The target was a bacterial esterase/lipase, possibly a single domain of the full protein, and the starting design was a 68-residue minibinder.

Target sequence: MPLPAALVLLSPEVDLTESGDSFETNRLVDVVLPTSLMPNNLLYANGADLAHPYLSPLFGDFAAGFPPTFIQSGTRDLFLSNAVRLHRALRRAQVPTELHLFEGMPHGGFMGAPEDMELGEEIARFVRAHLPALN

Starting design: QRYVEVESRPDESLDEFFARLMRARASGNFDEDDDDDDDGLRVRAVILPNGDILIVLPDGSQFLIVPV

Computed backbone of the complex, before any changes:
């Protein structure tokens, strides 16, 4: 598959080890996801190493050719640490990257129109900045 | 396989289009647009079988939204 010109990752599931802080600090705060997905992760992995980059892309090697990447999460998201740690990994690899955190948002986004509009506006700005055919 | 396509509308800004996509993702309901189109500067969203959203711009360039 050719790489896209840009990536937009919404509350990404990139670490099946649940090794980030938010898997503890948000475990009773995220009203969408359970306190842990570890039983599901172990079933999905079927004995394989959860830290393997195929299962947990956070631990992969990122090259400078990785596309510009927009990462979004919320302060109540169980997966918040995935977004934060992925952002740092891409920045260390010199990939153009933006991190967009929405106050109060659980996993999977929001049910209110204002946050939908704000997210859409930020995605549109990111697309215009990185896909010059729109300028 | 089945693909759902959603297009930007002639009177819809890019901001409004992506906001509409985000509401549709949250609700799980992607409605295809009407046919009252001007062929000009349409942005298309193709909902792939795995749930990813491929955005196709009028010049043919593409980017990918991974929604969970």
């Amino acid at each position: 598959m050719p790489l896209p010109a840009a990536l937009v990752l919404l509350s990404p599931e990139v670490d099946l080890t649940e090794s980030g802080d938010s898997f503890e600090t948000n475990r009773l705060v995220d009203v969408v996801l359970p306190t842990s997905l570890m039983p599901n992760n172990l079933l999905y992995a079927n004995g394989a190493d959860l830290a393997h980059p195929y299962l947990s892309p956070l631990f992969g090697d990122f090259a400078a050719g990785f596309p510009p990447t927009f990462i979004q999460s919320g302060t109540r998201d169980l997966f918040l640490s995935n977004a934060v740690r992925l952002h740092r990994a891409l920045r260390r690899a010199q990939v153009p990257t933006e991190l967009h955190l929405f106050e109060g948002m659980p996993h999977g986004g929001f049910m209110g129109a204002p946050e939908d509009m704000e997210l859409g506006e930020e995605i549109a700005r990111f697309v215009r900045a990185h896909l010059p055919a729109l300028n | 396989q089945r693909y759902v396509e959603v297009e930007s509308r002639p009177d819809e800004s890019l901001d409004e289009f992506f906001a509409r996509l985000m509401r549709a993702r949250a609700s799980g309901n992607f409605d295809e647009d009407d046919d009252d189109d001007d062929d000009g500067l349409r942005v298309r969203a193709v909902i792939l079988p795995n749930g990813d959203i491929l955005i196709v711009l009028p010049d043919g360039s593409q980017f990918l939204i991974v929604p969970v």

All structures and binding outcomes described here were computed from models of the complex, not measured.

The binder's fourth strand lay alongside a target strand, with Q62, L64 and V66 making backbone hydrogen bonds along target A5 to L10. Binder F63 and I65 added nonpolar contacts, and the terminal V68 rested on target H107. The binder's first helix set L14, F18, A19 and M22 against the target helix running from D116 to R128, while binder D15 formed a salt bridge with target R128. Each step mutated the binder, starting from the incumbent, the best design up to that point.

## Step 1: V68→N

V68→N improved predicted binding and became the incumbent. Valine had simply leaned on target H107. Asparagine hydrogen-bonded to the backbone of target S11, and its own backbone bonded to H107. This suggested that a polar residue suited the binder's end, where the target's loops offered hydrogen-bonding partners.

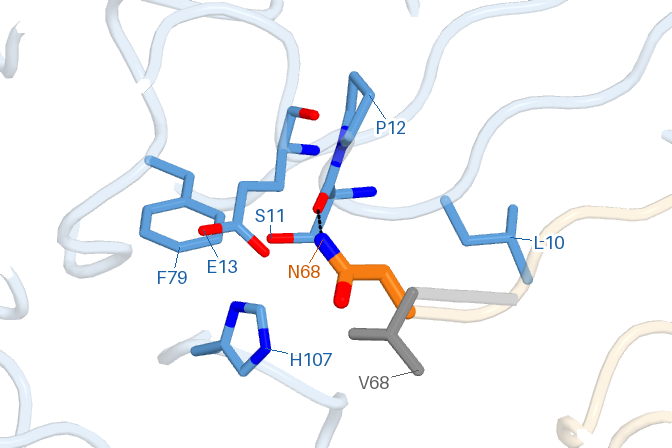
V68→N beside target S11 and H107, with the old side chain gray, the new one orange and target residues blue. These views use one predicted model apiece and draw its polar contacts as dashes; the text counts only contacts that most of the models share.

## Step 2: F18→W/N68→H

With F18→W/N68→H applied, predicted binding fell sharply, and the pair was dropped. Binder F18 had covered target G120, I123, A124 and V127, while N68 had bonded to target S11 and H107. Both replacements were bulkier, but the model could not place the binder reliably, so neither could be singled out.

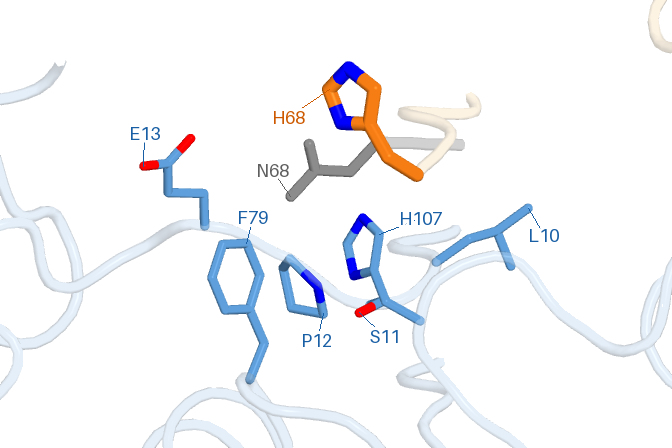
N68→H near target S11, P12, E13 and H107.

## Step 3: M22→Y

For variant M22→Y, predicted affinity decreased relative to the incumbent, and methionine stayed. The helix residue kept target L10 and I123 but lost L119. Elsewhere, binder R25 left target L10, N68 lost its bond to target S11, and D15 approached the like-charged target E121. A rigid ring probably fitted between the target's strand and helix less well than a flexible chain.

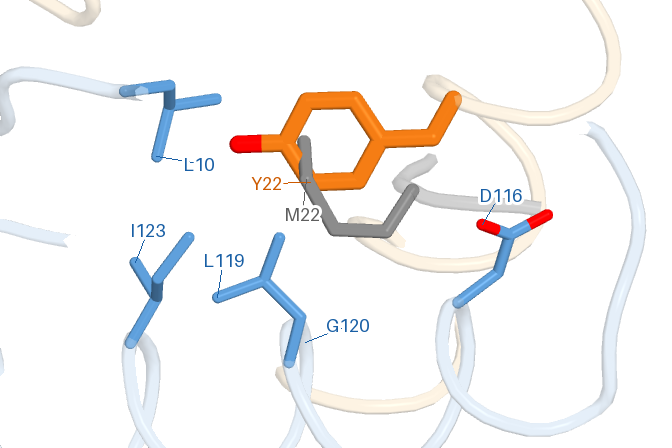
M22→Y among target L10, L119 and I123.

## Step 4: F63→K/L64→I

The binding outlook for F63→K/L64→I was strongly negative in the model, and neither was kept. Binder F63 had contacted target A6, V8, V127 and L131, while L64 had paired with the target strand and touched its L7. The variant had no dependable bound position. Burying lysine's charge among nonpolar residues was a plausible cause, though the isoleucine was not tested separately.

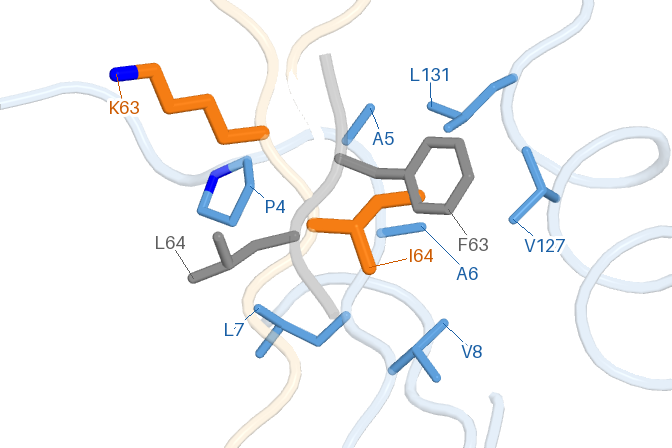
F63→K/L64→I near target A6, L7, V8, V127 and L131.

## Step 5: L14→Q/F18→M

L14→Q/F18→M impaired predicted binding and was set aside. Binder L14 had rested on target A124 and R128, next to the stretch covered by F18. The model was unsure where the variant sat, leaving no new contacts to compare. A polar amide and the loss of a ring may together have weakened the packing between the helices.

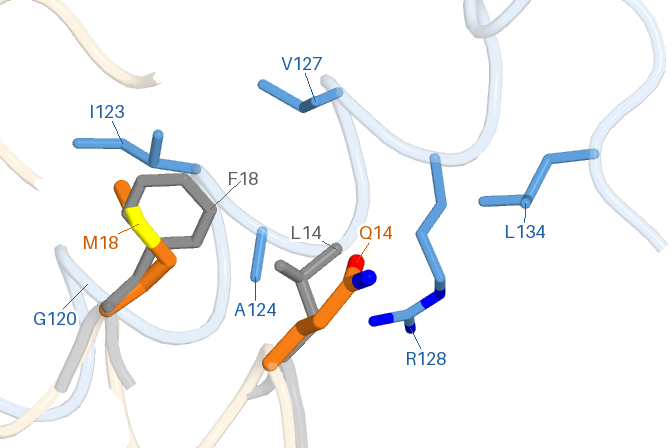
L14→Q/F18→M facing target I123, A124, V127 and R128.

## Step 6: R25→Y

When R25→Y was applied, predicted binding stayed about flat, and the incumbent stood. The arginine, on the first helix, had touched target L10, whereas tyrosine found no lasting partner. Binder N68 also lost its backbone bond to target H107. Neither contact appeared essential in this setting.

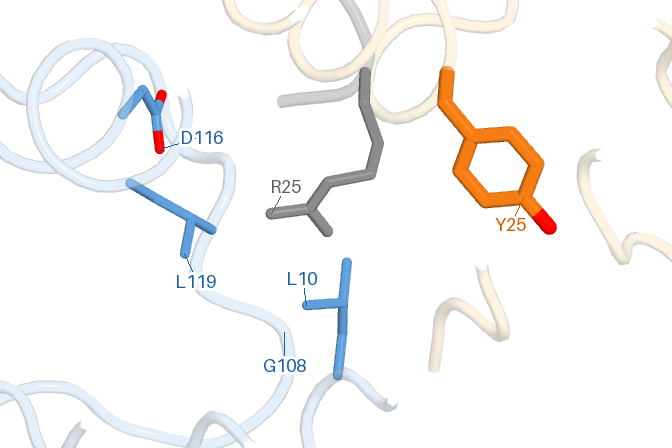
R25→Y near target L10, G108, D116 and L119.

## Step 7: D15→E/S61→R

Variant D15→E/S61→R showed increased predicted affinity and became the incumbent. Glutamate preserved the aspartate's contact with target A124 and its salt bridge to target R128. On the fourth strand, S61 had made no consistent contact, but arginine reached across target L131 and hydrogen-bonded to the backbone of target P132. That combination of a long aliphatic stem and a polar tip was the more visible change, although the gain belonged to the pair.

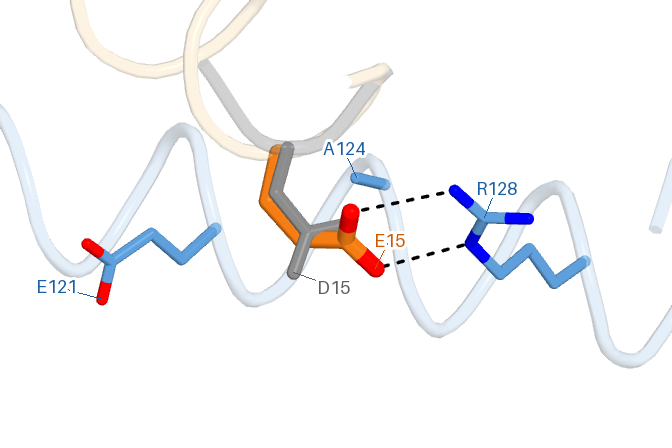
D15→E beside target E121, A124 and R128.

## Step 8: R61→L/F63→Y

For R61→L/F63→Y, the predicted binding outlook was far poorer, and the incumbent remained. Leucine could not reproduce the arginine's bond to target P132, and tyrosine added a hydroxyl where F63 had met the nonpolar target A6, V8, V127 and L131. Either could have been costly, but no trustworthy complex emerged to show which.

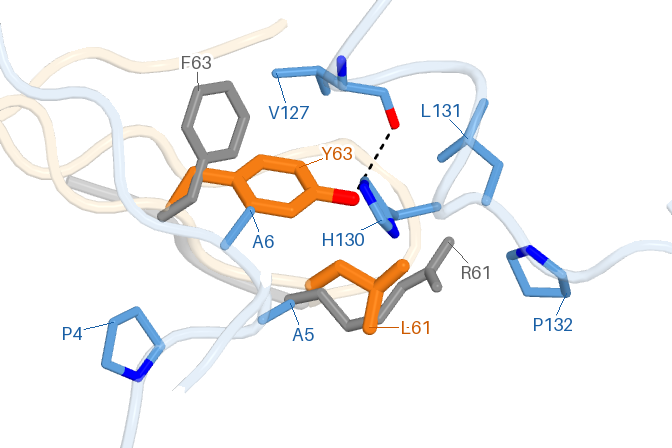
R61→L/F63→Y near target A6, V127, L131 and P132.

## Step 9: R25→Y

R25→Y, now on the incumbent carrying E15 and R61, did not appreciably move predicted binding and was not adopted. Tyrosine again gave up the contact with target L10, and this time binder F63 lost target L131. The repeat suggested that position 25 contributed little.

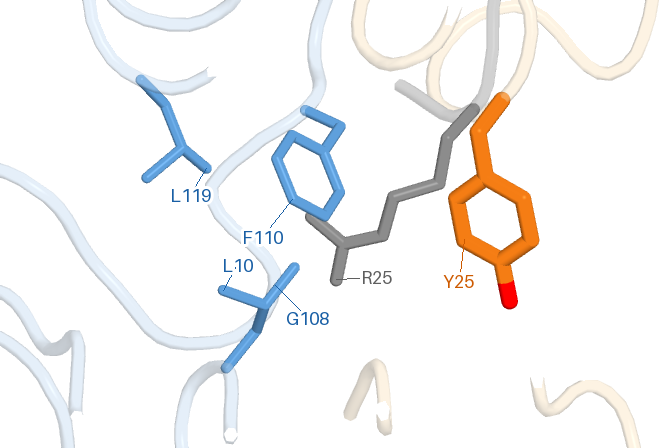
R25→Y near target L10, G108, F110 and L119.

## Step 10: F18→N

With F18→N in place, predicted binding went down, so phenylalanine stayed. The ring had spanned target G120, I123 and A124, but asparagine reached only G120. Binder M22 traded target G120 and I123 for D116, and binder F63 lost target V8. A small polar side chain apparently could not cover this nonpolar face of the target helix.

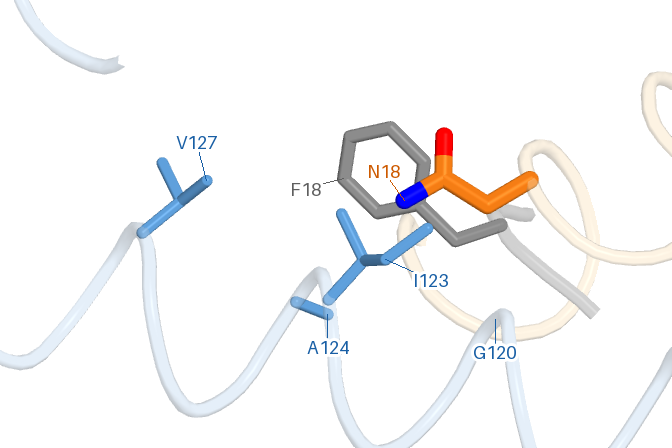
F18→N facing target G120, I123, A124 and V127.

## Step 11: F63→V

In variant F63→V, predicted affinity rose above the incumbent's, and valine was carried forward. It held target A6 and V127 while releasing V8 and L131. Meanwhile, binder R61 gained target A5 and E15 packed against target R128. Valine is nonpolar and favors strands, and its smaller size may have let its neighbors settle closer. Touching more of the target from one position was not necessarily an advantage.

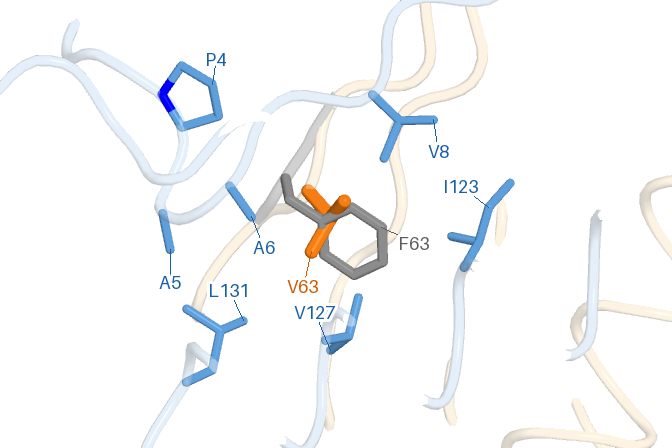
F63→V among target A6, V8, V127 and L131.

## Step 12: I65→Y/N68→S

The computed binding outlook for I65→Y/N68→S was markedly negative, and both were discarded. Tyrosine retained the isoleucine's contacts with target V8 and L10 and added I123. Serine still bonded to target L10 and H107 but no longer touched S11. Binder V63 lost target V127, M22 lost target G120, and A26 lost target D116. The larger ring may have wedged the binder away from the target helix, though the serine's share was unknown.

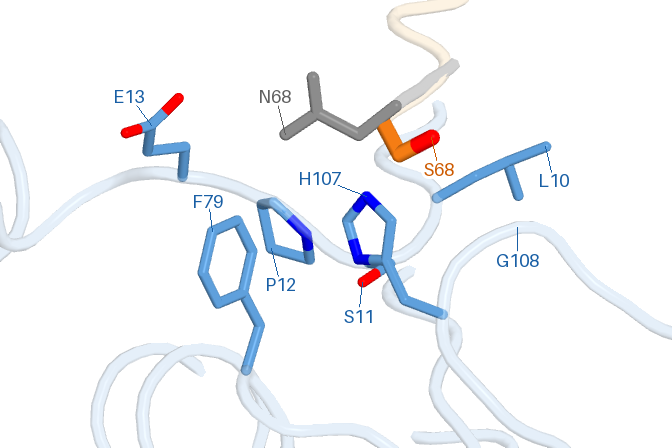
N68→S near target L10, S11 and H107.

## Step 13: F18→W

F18→W, on its own, weakened predicted binding and was not retained. Phenylalanine had contacted target G120, I123, A124 and V127, while tryptophan kept only I123. Binder M22 lost target L119 and G120, and E15 shifted its packing from target R128 to E121. The larger ring seemed to displace the helix from a shallow site.

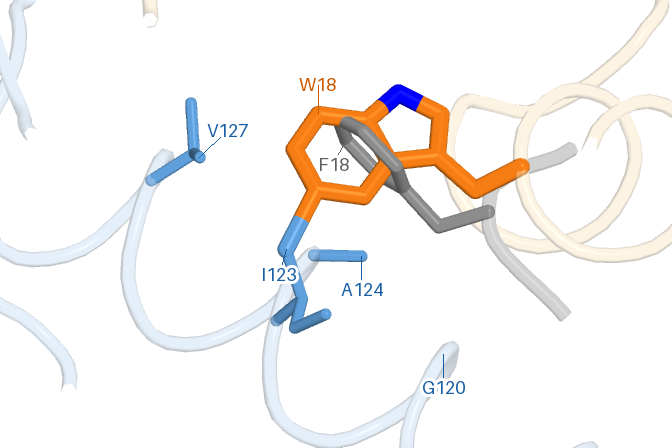
F18→W facing target G120, I123, A124 and V127.

## Step 14: V46→L/P67→D

Once V46→L/P67→D was applied, predicted binding went up, and the variant became the incumbent. Position 46, on the second strand, had no steady contact with the target before or after, and position 67 only grazed target L10 in both. Their own contacts did not explain the gain. Binder N68, however, picked up target P12 and a hydrogen bond to the backbone of target E13. Removing proline may have freed the chain end, but an effect of L46 on the fold could not be excluded.

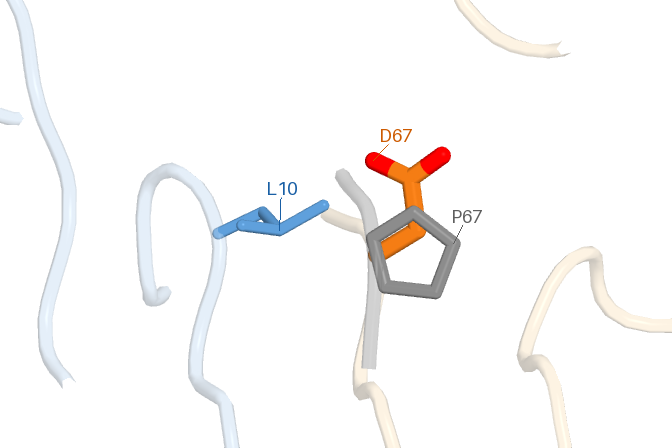
P67→D beside target L10.

## Step 15: S27→T

For variant S27→T, predicted affinity roughly matched the incumbent's, and serine remained. Serine, on the first helix, had no regular target partner, and threonine only brushed target M111 and G112. One added methyl group at the rim apparently buried too little to matter.

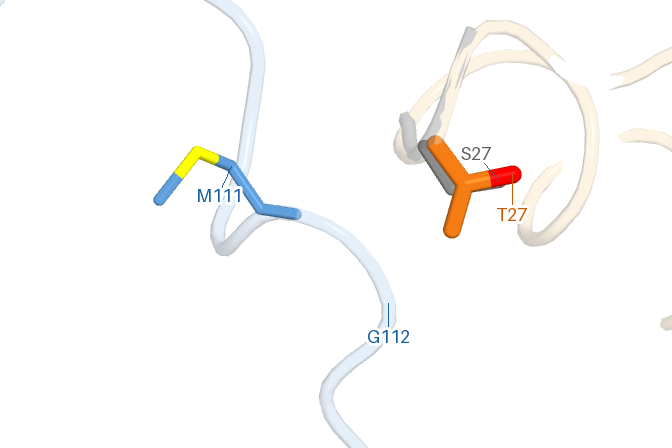
S27→T near target M111 and G112.

## Step 16: N29→T/D39→S

The predicted binding outlook for N29→T/D39→S was neutral, and the pair was left out. Both positions lay in a binder loop, and neither engaged the target steadily before or after. Exchanging polar residues there, even with the loss of a charge, made little difference.

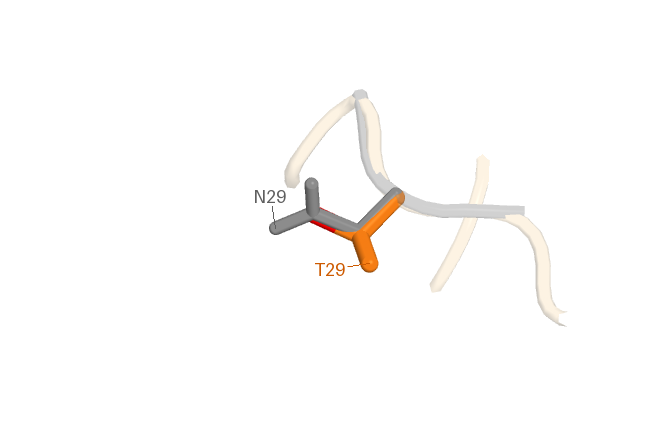
N29→T, with no target residue close enough to be drawn.

## Step 17: S27→D

S27→D left predicted binding essentially unchanged and was not carried forward. Where serine had made no lasting contact, aspartate just skimmed target G112 and formed no salt bridge. Like the threonine, it suggested a tolerant position at the edge of the site.

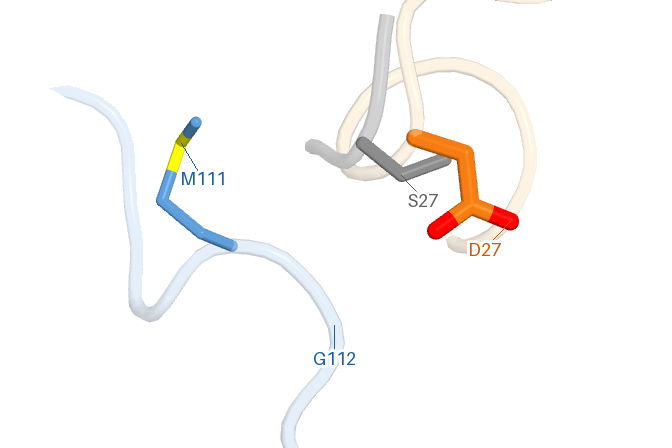
S27→D near target M111 and G112.

## Step 18: F18→H

With F18→H applied, predicted binding dropped steeply, and phenylalanine was kept. Histidine retained target G120 but lost I123 and A124. Binder L14 and E15 stopped packing against target R128, and M22 lost target L119. Together with the asparagine and tryptophan results, this suggested that the site needed both phenylalanine's size and its nonpolar character; a ring alone was insufficient.

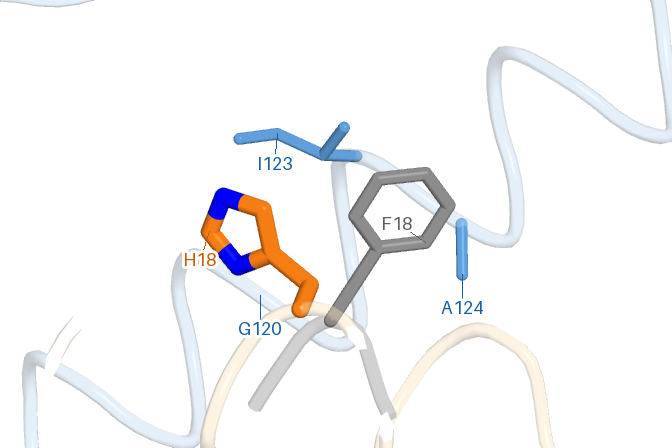
F18→H facing target G120, I123 and A124.

## Step 19: A19→L/I65→L

Variant A19→L/I65→L had lower predicted affinity than the incumbent and was dropped. Position 19 still touched target M117, and position 65 still touched target V8 and L10. Yet binder L14 lost target A124 and M22 lost target I123. Extra bulk at 19 or altered branching at 65 may have nudged the binder helix out of place.

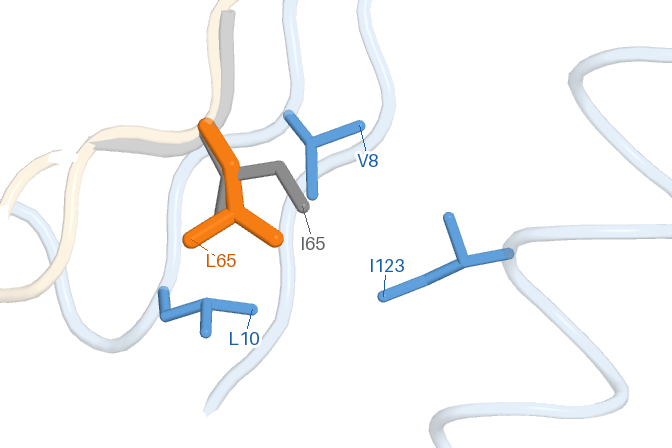
I65→L among target V8, L10 and I123.

## The final design

The best design was the incumbent from step 14, carrying D15→E/V46→L/S61→R/F63→V/P67→D/V68→N. Its predicted binding was far better than the starting design's, and its interface was modeled with confidence.

Final design: QRYVEVESRPDESLEEFFARLMRARASGNFDEDDDDDDDGLRVRALILPNGDILIVLPDGRQVLIVDN

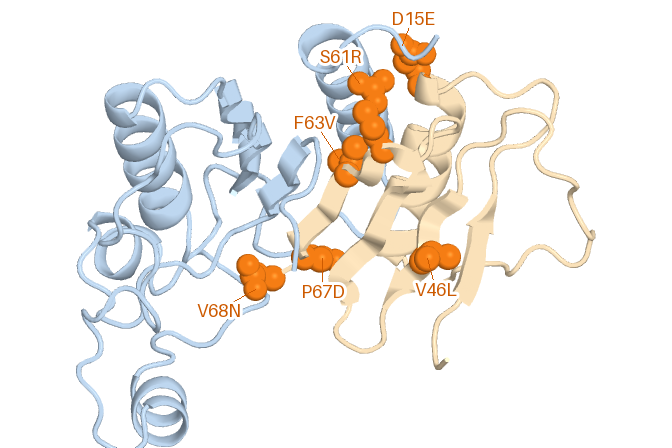
The whole final complex, with the target pale blue, the binder pale orange and side chains that differ from the start shown as orange spheres.

## What the predictions favored

The predictions favored a binder that paired a strand with target A5 to L10, through the backbones of positions 62, 64, 66 and 68, and laid a helix against the target's helix. On the strand, compact nonpolar side chains suited positions 63 and 65, with valine preferred to phenylalanine at 63. Hydrogen-bonding residues suited the ends: arginine at 61, introduced with E15, reached target P132, and asparagine at 68 engaged target E13 and H107. The best design also had aspartate at 67 and leucine at 46, favored only as a pair.

On the helix, the models preferred phenylalanine at 18 over target G120, I123 and A124, and flexible methionine at 22 against target L119 and I123. Leucine at 14 and alanine at 19 flanked the phenylalanine, and an acidic residue at 15 met target R128. Positions 25, 27, 29 and 39 were largely indifferent to the changes tried.

The predictions argued against polar or larger residues at 18 and against tyrosine at 22. With less certainty, since they came in paired mutations, they also disfavored lysine or tyrosine at 63 and tyrosine at 65. A good fit that preserved neighboring contacts appeared to matter more than added bulk.